Scientist: The target is a DUF501 domain-containing protein from a Spirochaetota bacterium, possibly just one domain of it: MYTLTQRDEQVLRWQLKGTTDAVAGIFEKCDYGFPQIVLLSPKAGSMVDYQSLSNILWLTCPYLNDEIHELENKGYIAKIETFINTDEVLKREMLKAHSHFYFFRKSVYEKYIHKEIEDEYLHVMKRGIGGLQEPVHLKCLHLHYAHYRICESNIAGRIVYHLLQQKVNCDDAICRVSLQK

The starting design is a 65-residue minibinder: VPRSSPRFQSMVTFIEQVIERIRAGTGLSFEDARERAAPLMGILVDDIDPEDLADAARERYRARQ

Modelled complex:
């Protein structure tokens, strides 16, 4: 995971259309060196930011966001969900991805809050990716794709990767405009 | 899409891995597990014949036997 540089913060302010205060680090950069997947901090001053804790990963690349939104518009959430849920072996594999996401969020909470998770947040931490449960329900392909990049057992995110034809970089270095004066 | 393309080969690798996970979890034959994985091939492409992906996965399986 990359530590944010001043240049990274400048790009992220443009990508997020706002502050970088919730960004704890960068998991992945594109071939042009711009952030694509970030870790959200669950800490907001002395409080816990429930929204950041719920998502924990955020896809910041405008190219990937647009392409994956198009997949959602074409009905791929339902298609992928149906495929995974009709096979008990593949459903079990996706449940491993949910388990990884639970423990990943728990470890991030403990790292940034400096305590064990409190009971009032425990129900958020028990949800799967984007609030999923059994049977597997997909809410957001962006989060599944982001999680796949750190967890190979996220079959939903891996299907998204192949639907993108493995083209995970834009052609034009879109984010370079954030660095122009 | 040419069979030699990185895109085609990467999809075959993914399909092969899904088939092998189903086989490991069920003990099914290659062909029976491939039939369970068949909807994935229809999801992944609309510009490639799913049978070409299935044939390539079968070729790789036979080569390993």
């Amino acid at each position: 995971m990359y530590t944010l540089t001043q240049r990274d913060e400048q790009v992220l302010r443009w990508q997020l259309k706002g502050t970088t205060d919730a960004v704890a680090g960068i998991f992945e950069k594109c071939d042009y060196g711009f952030p694509q997947i970030v870790l959200l901090s669950p800490k907001a001053g002395s409080m816990v930011d429930y929204q950041s804790l719920s998502n924990i990963l955020w896809l910041t690349c405008p190219y990937l966001n647009d392409e994956i939104h198009e997949l959602e518009n074409k009905g791929y959430i339902a298609k992928i969900e149906t495929f995974i849920n009709t096979d008990e072996v593949l459903k079990r594999e996706m449940l491993k991805a949910h388990s990884h996401f639970y423990f990943f969020r728990k470890s991030v909470y403990e790292k940034y809050i400096h305590k064990e998770i409190e009971d009032e947040y425990l129900h958020v931490m028990k949800r799967g990716i984007g609030g999923l449960q059994e049977p597997v329900h997909l809410k957001c392909l962006h989060l599944h794709y982001a999680h796949y990049r750190i967890c190979e057992s996220n079959i939903a995110g891996r299907i998204v990767y192949h639907l993108l034809q493995q083209k995970v970089n834009c052609d034009d270095a879109i984010c370079r405009v954030s660095l122009q004066k | 899409v040419p069979r030699s393309s990185p895109r085609f080969q990467s999809m075959v690798t993914f399909i092969e891995q899904v088939i092998e996970r189903i086989r490991a979890g069920t003990g099914l034959s290659f062909e029976d597990a491939r039939e369970r994985a068949a909807p994935l091939m229809g999801i992944l492409v609309d510009d490639i014949d799913p049978e070409d992906l299935a044939d390539a996965a079968r070729e790789r399986y036979r080569a390993r036997q």

Where does it sit?

Colleague: On a mostly helical site, with the target's F83, L90 and I159 among polar residues such as D87, E93, R158, H162, Q165 and Q166. The binder meets it with its first two helices. All structures and effects on binding here are a model's computed estimates, not measurements.

Scientist: The first round is L44F, in the binder's second helix, where leucine touches the target's I159. Will the target be bound less tightly?

Colleague: No, more tightly, the model predicts. Phenylalanine keeps I159 and also reaches the target's H162 and L163, probably covering nonpolar surface that leucine leaves open. Elsewhere, the binder's M11 meets H162 and its I43 meets I159, while its S10 loses a hydrogen bond to Q166 and its I22 eases away from the target. This becomes the working design.

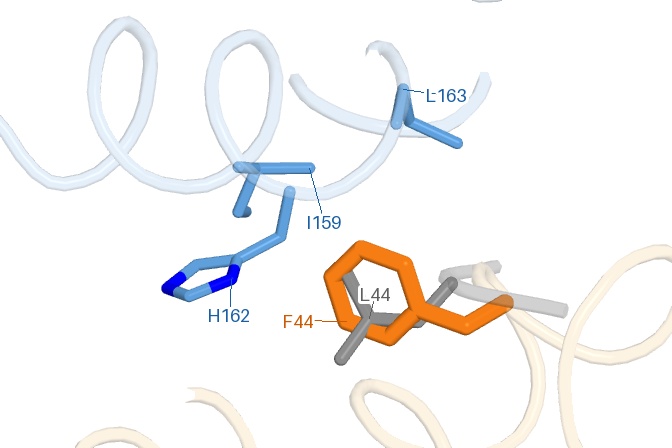
L44F with the target's I159, H162 and L163, showing the old side chain in gray, the new one in orange and target residues in blue. Each close-up shows one of several predicted models, with close polar atoms joined by dashes; a bond that most other predictions lack is treated as absent in the text.

Scientist: Say we engineer F44V into that design, replacing the ring that lies against I159, H162 and L163. Gain, loss, or no real change in binding?

Colleague: A large predicted loss. The model cannot place the binder reliably, so there are no new contacts to read. Valine is shorter than either leucine or phenylalanine and presumably cannot reach across the patch. F44 stays.

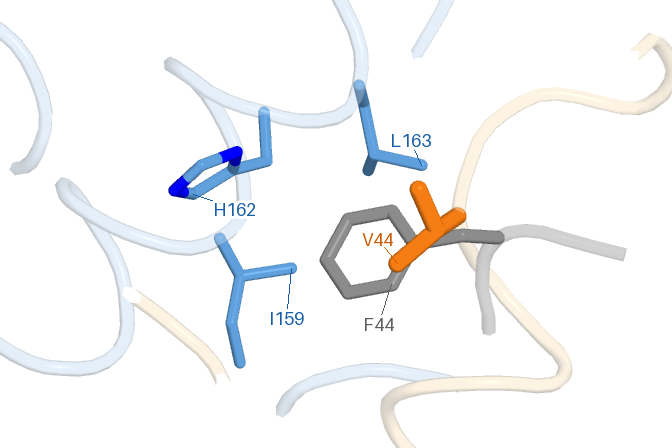
F44V with the target's I159, H162 and L163.

Scientist: Also in the second helix, the binder's L40 rests on the target's F83 and I159. Characterise the effect of L40V.

Colleague: Strongly unfavourable: predicted binding suffers. Valine keeps F83 but loses I159, and the binder shifts. Its S10 gains hydrogen bonds with the target's H162, but its R7, M11 and P39 each lose a contact. Valine may be too short to fill leucine's space, so we keep L40.

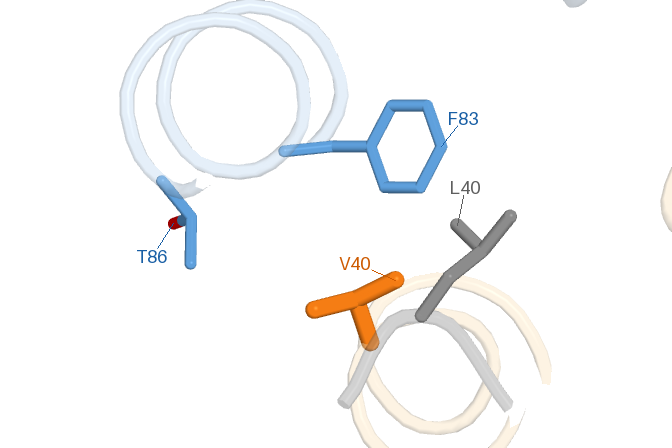
L40V with the target's F83 and T86, the old binder overlaid on the new pose.

Scientist: I22, in the binder's first helix, only grazes the target's D87, V89 and L90. If we introduce I22N, should we expect an improvement?

Colleague: No, expect a steep decline. Asparagine touches V89, and the salt bridge between the binder's R36 and the target's D87 disappears. Isoleucine may help hold the binder's helices in position, a job that a polar amide would do poorly. I22 stays.

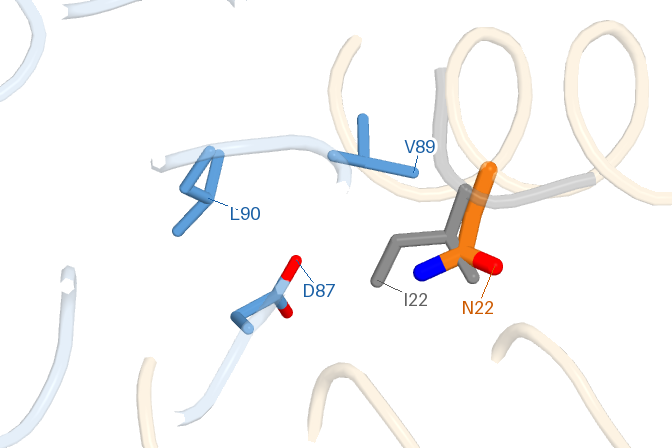
I22N with the target's D87, V89 and L90.

Scientist: D55, in the binder's third helix, has no lasting contact with the target. Will the target be bound less tightly after D55E?

Colleague: No, more tightly, by prediction. Glutamate makes no lasting contact either, so the interface doesn't explain it. It generally suits a helix better than aspartate and might steady the fold, but that is a guess. E55 joins F44 in the working design.

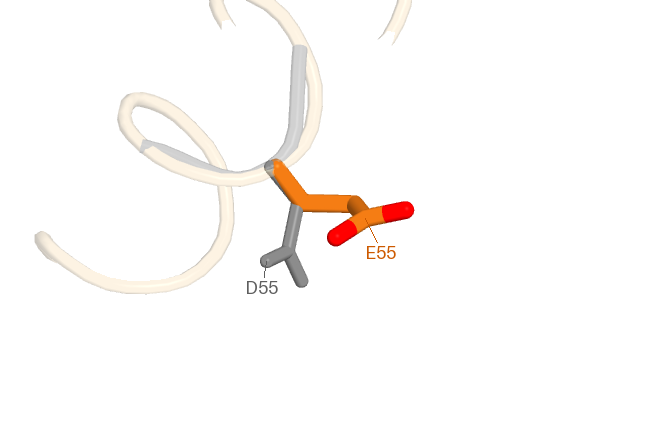
D55E, with no target residue near enough to be drawn.

Scientist: Say we make D47H, in a binder loop where aspartate touches the target's Q165. Gain, loss, or no real change?

Colleague: No real change is predicted. Histidine still touches Q165 and forms hydrogen bonds to it and to the backbone of the target's L163. The binder's S10 also meets Q166. Exposed hydrogen bonds often just replace those made with water, which may be why these add so little. The working design keeps D47.

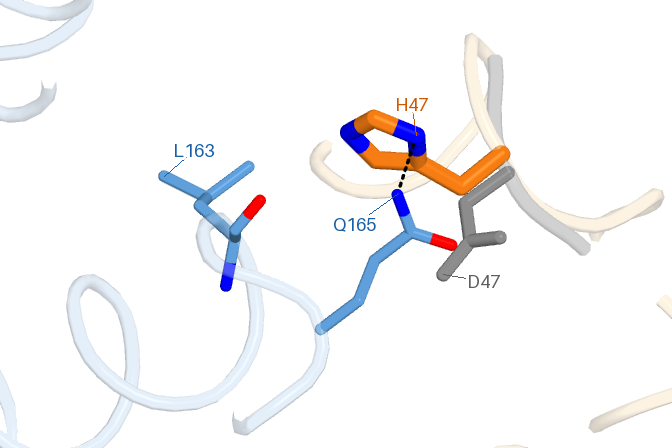
D47H with the target's L163 and Q165.

Scientist: The binder's F14, in the first helix, lies against the target's R158, I159 and H162. How would you characterise F14Y?

Colleague: Strongly unfavourable in the prediction, with no dependable placement of the binder. Tyrosine adds only a hydroxyl, but a closely enclosed ring may have neither room nor a hydrogen-bond partner for it. We keep F14.

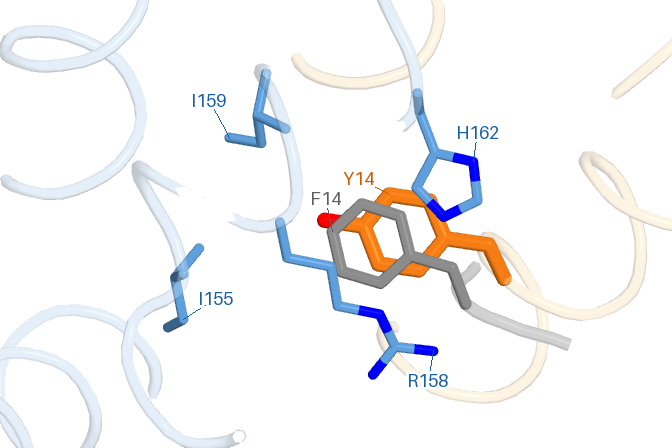
F14Y with the target's I155, R158, I159 and H162.

Scientist: One helical turn earlier, the binder's S10 just brushes the target's H162 and Q166. Should we expect S10Y to improve things?

Colleague: No, expect a large decline. Here too the model finds no convincing arrangement for the pair. The likely trouble is size, since a large ring where serine sat could keep the helix from lying close to the target. S10 stays.

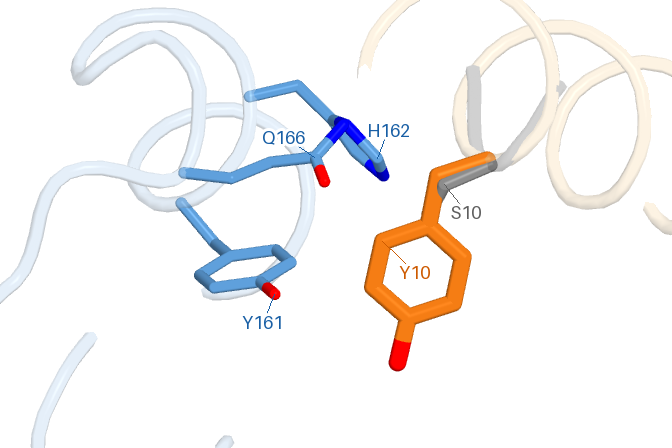
S10Y with the target's Y161, H162 and Q166, the variant overlaid on the earlier design's pose.

Scientist: Near the start of that helix, the binder's R7 touches the target's Q165 and Q166, and its backbone forms a hydrogen bond to Q166. Will the target be bound less tightly after R7W?

Colleague: Yes, much less tightly, the model says. Tryptophan keeps Q165, gives up Q166 and forms a hydrogen bond to the backbone of the target's H162, while the binder's S10 picks up one to Q166. Those exchanges don't account for so large a drop, though the bulky double ring may fit awkwardly. The swap is dropped.

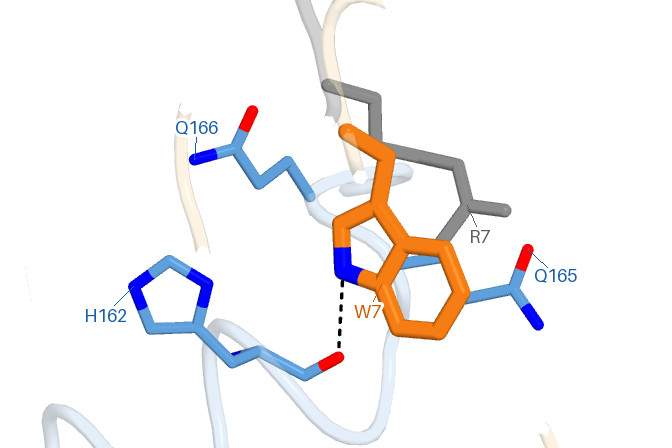
R7W with the target's H162, Q165 and Q166.

Scientist: Say we put L40Q into the binder, where leucine spans the target's F83 and I159. Gain, loss, or no real change?

Colleague: A large loss, as computed. Glutamine keeps F83 and forms a hydrogen bond to the target's T86, but lets go of I159. The binder's V18 trades the target's L90 for F83, its M41 and I43 gain contacts, and its M11 leaves H162. One hydrogen bond apparently cannot repay the cost of putting an amide in a greasy spot. Leucine stays.

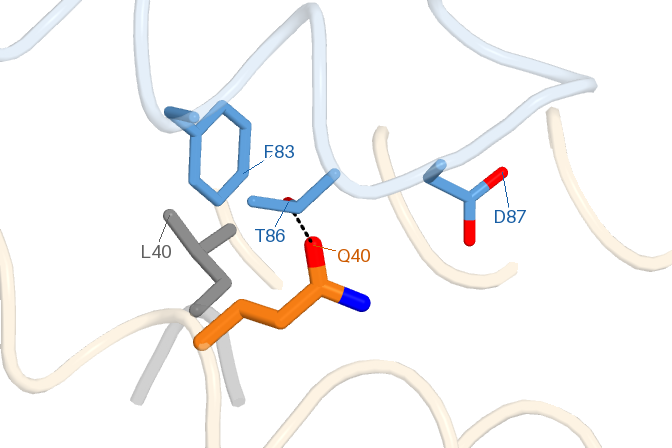
L40Q with the target's F83, T86 and D87, the old binder overlaid on the new pose.

Scientist: And how would you characterise L40W, at that same spot against F83 and I159?

Colleague: Strongly unfavourable for predicted binding, and the binder's position becomes uncertain. Tryptophan is hydrophobic but probably too big for the space. Taken with valine, this suggests that shape matters here as well as greasiness. The working design is unchanged.

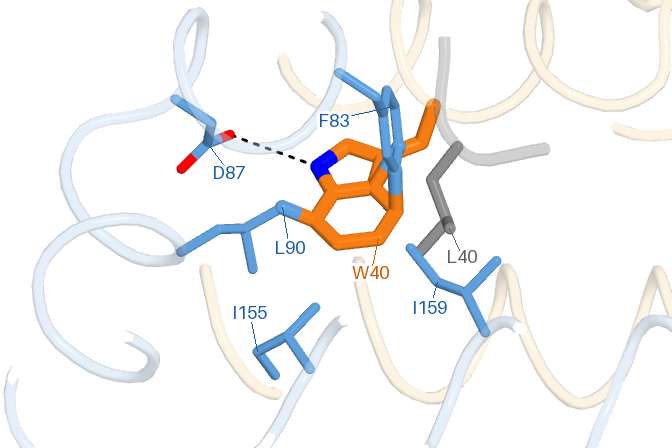
L40W with the target's F83, D87, L90, I155 and I159.

Scientist: If we introduce S10N, where the binder's serine lightly meets the target's H162 and Q166, should we expect an improvement?

Colleague: No, expect no meaningful change. Asparagine sits against Q166 and forms a hydrogen bond to it. The position seems to accept a small polar side chain, though not tyrosine's bulk, and the extra bond brings no clear benefit. We keep serine.

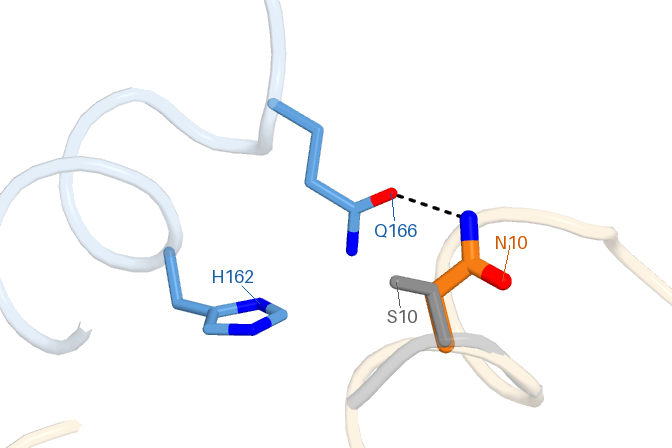
S10N with the target's H162 and Q166.

Scientist: Will the target be bound less tightly after L40E, with glutamate replacing the leucine on F83 and I159?

Colleague: Yes, far less tightly in the model. Glutamate holds on to F83 but loses I159, as valine and glutamine do. Burying a charge is costly, and the target's acidic D87 nearby may add repulsion. L40 remains.

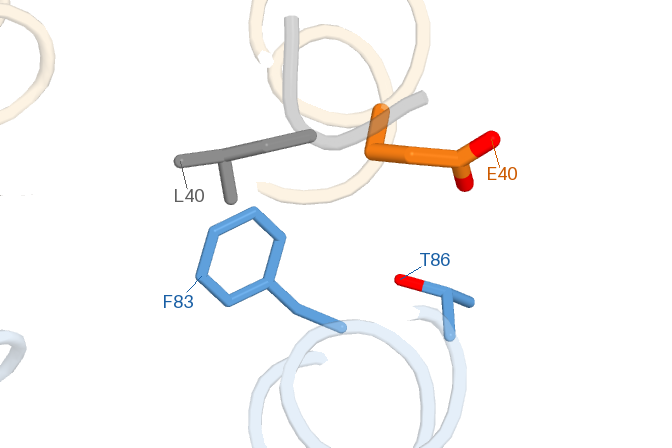
L40E with the target's F83 and T86, the old binder overlaid on the new pose.

Scientist: T13, in the binder's first helix, makes only glancing contact with the target's R158. Say we engineer T13Y. Gain, loss, or no real change?

Colleague: A large predicted loss. Tyrosine reaches the target's H162 and Q166, and the binder's V18 and F44 gain contacts too. But its R7 loses Q165, its M11 loses H162 and its F14 loses R158. The new ring seems to find room by unseating its neighbours along the helix. T13 stays.

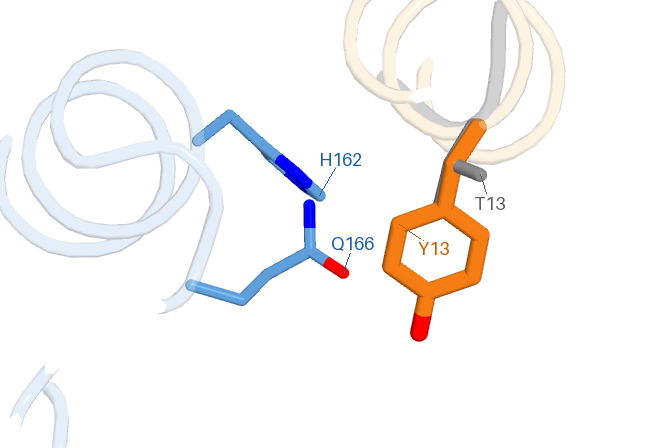
T13Y with the target's H162 and Q166, the old binder overlaid on the new pose.

Scientist: Characterise R7Y, replacing the binder's arginine that touches Q165 and Q166 and bonds to Q166 through its backbone.

Colleague: Favourable: predicted binding improves. Tyrosine touches only Q165, and the binder's F44 gains the target's Y76. Tryptophan also gives up Q166, so that loss cannot be what separates them. The smaller ring may let the binder settle better, though the contacts leave the reason open. Y7 goes into the working design.

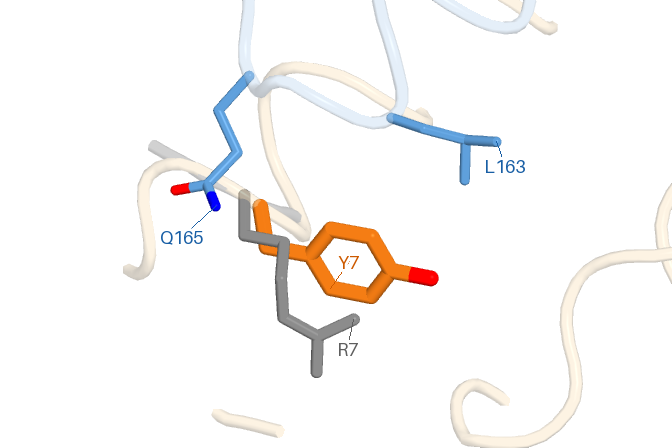
R7Y with the target's L163 and Q165, the old binder overlaid on the new pose.

Scientist: Which design comes out best overall?

Colleague: The one carrying L44F, D55E and R7Y. It is predicted to bind far better than the start, and the model is confident about its interface. Its sequence is: VPRSSPYFQSMVTFIEQVIERIRAGTGLSFEDARERAAPLMGIFVDDIDPEDLAEAARERYRARQ

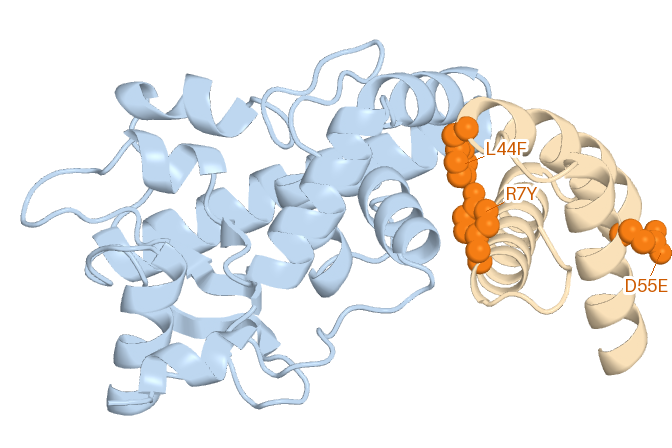
The whole final complex, with the target in pale blue, the binder in pale orange and the side chains that differ from the start as orange spheres.

Scientist: So what does this target want from a binder?

Colleague: The predictions favour a closely fitted hydrophobic centre around the target's F83 and I159. At binder position 44 they prefer phenylalanine, which in the final complex touches Y76, K79, F83, I159 and L163. At 14 they favour phenylalanine without a hydroxyl, against F83, R158, I159 and H162. At 40 leucine beats shorter, bulkier, polar and charged replacements, although it ends up against F83, T86 and D87 rather than I159.

Around that centre, the binder's R21, R36 and D46 form salt bridges with the target's E93, D87 and K79, and its Q17 forms hydrogen bonds to R158 and H162, though no swap tests these directly. The predictions favour tyrosine at 7 beside Q165, a small polar residue at 10, isoleucine at 22 and, away from the interface, glutamate at 55. They argue against tryptophan at 7, tyrosine at 10 or 13, asparagine at 22 and valine at 44, and against counting on extra hydrogen bonds at the rim to improve binding.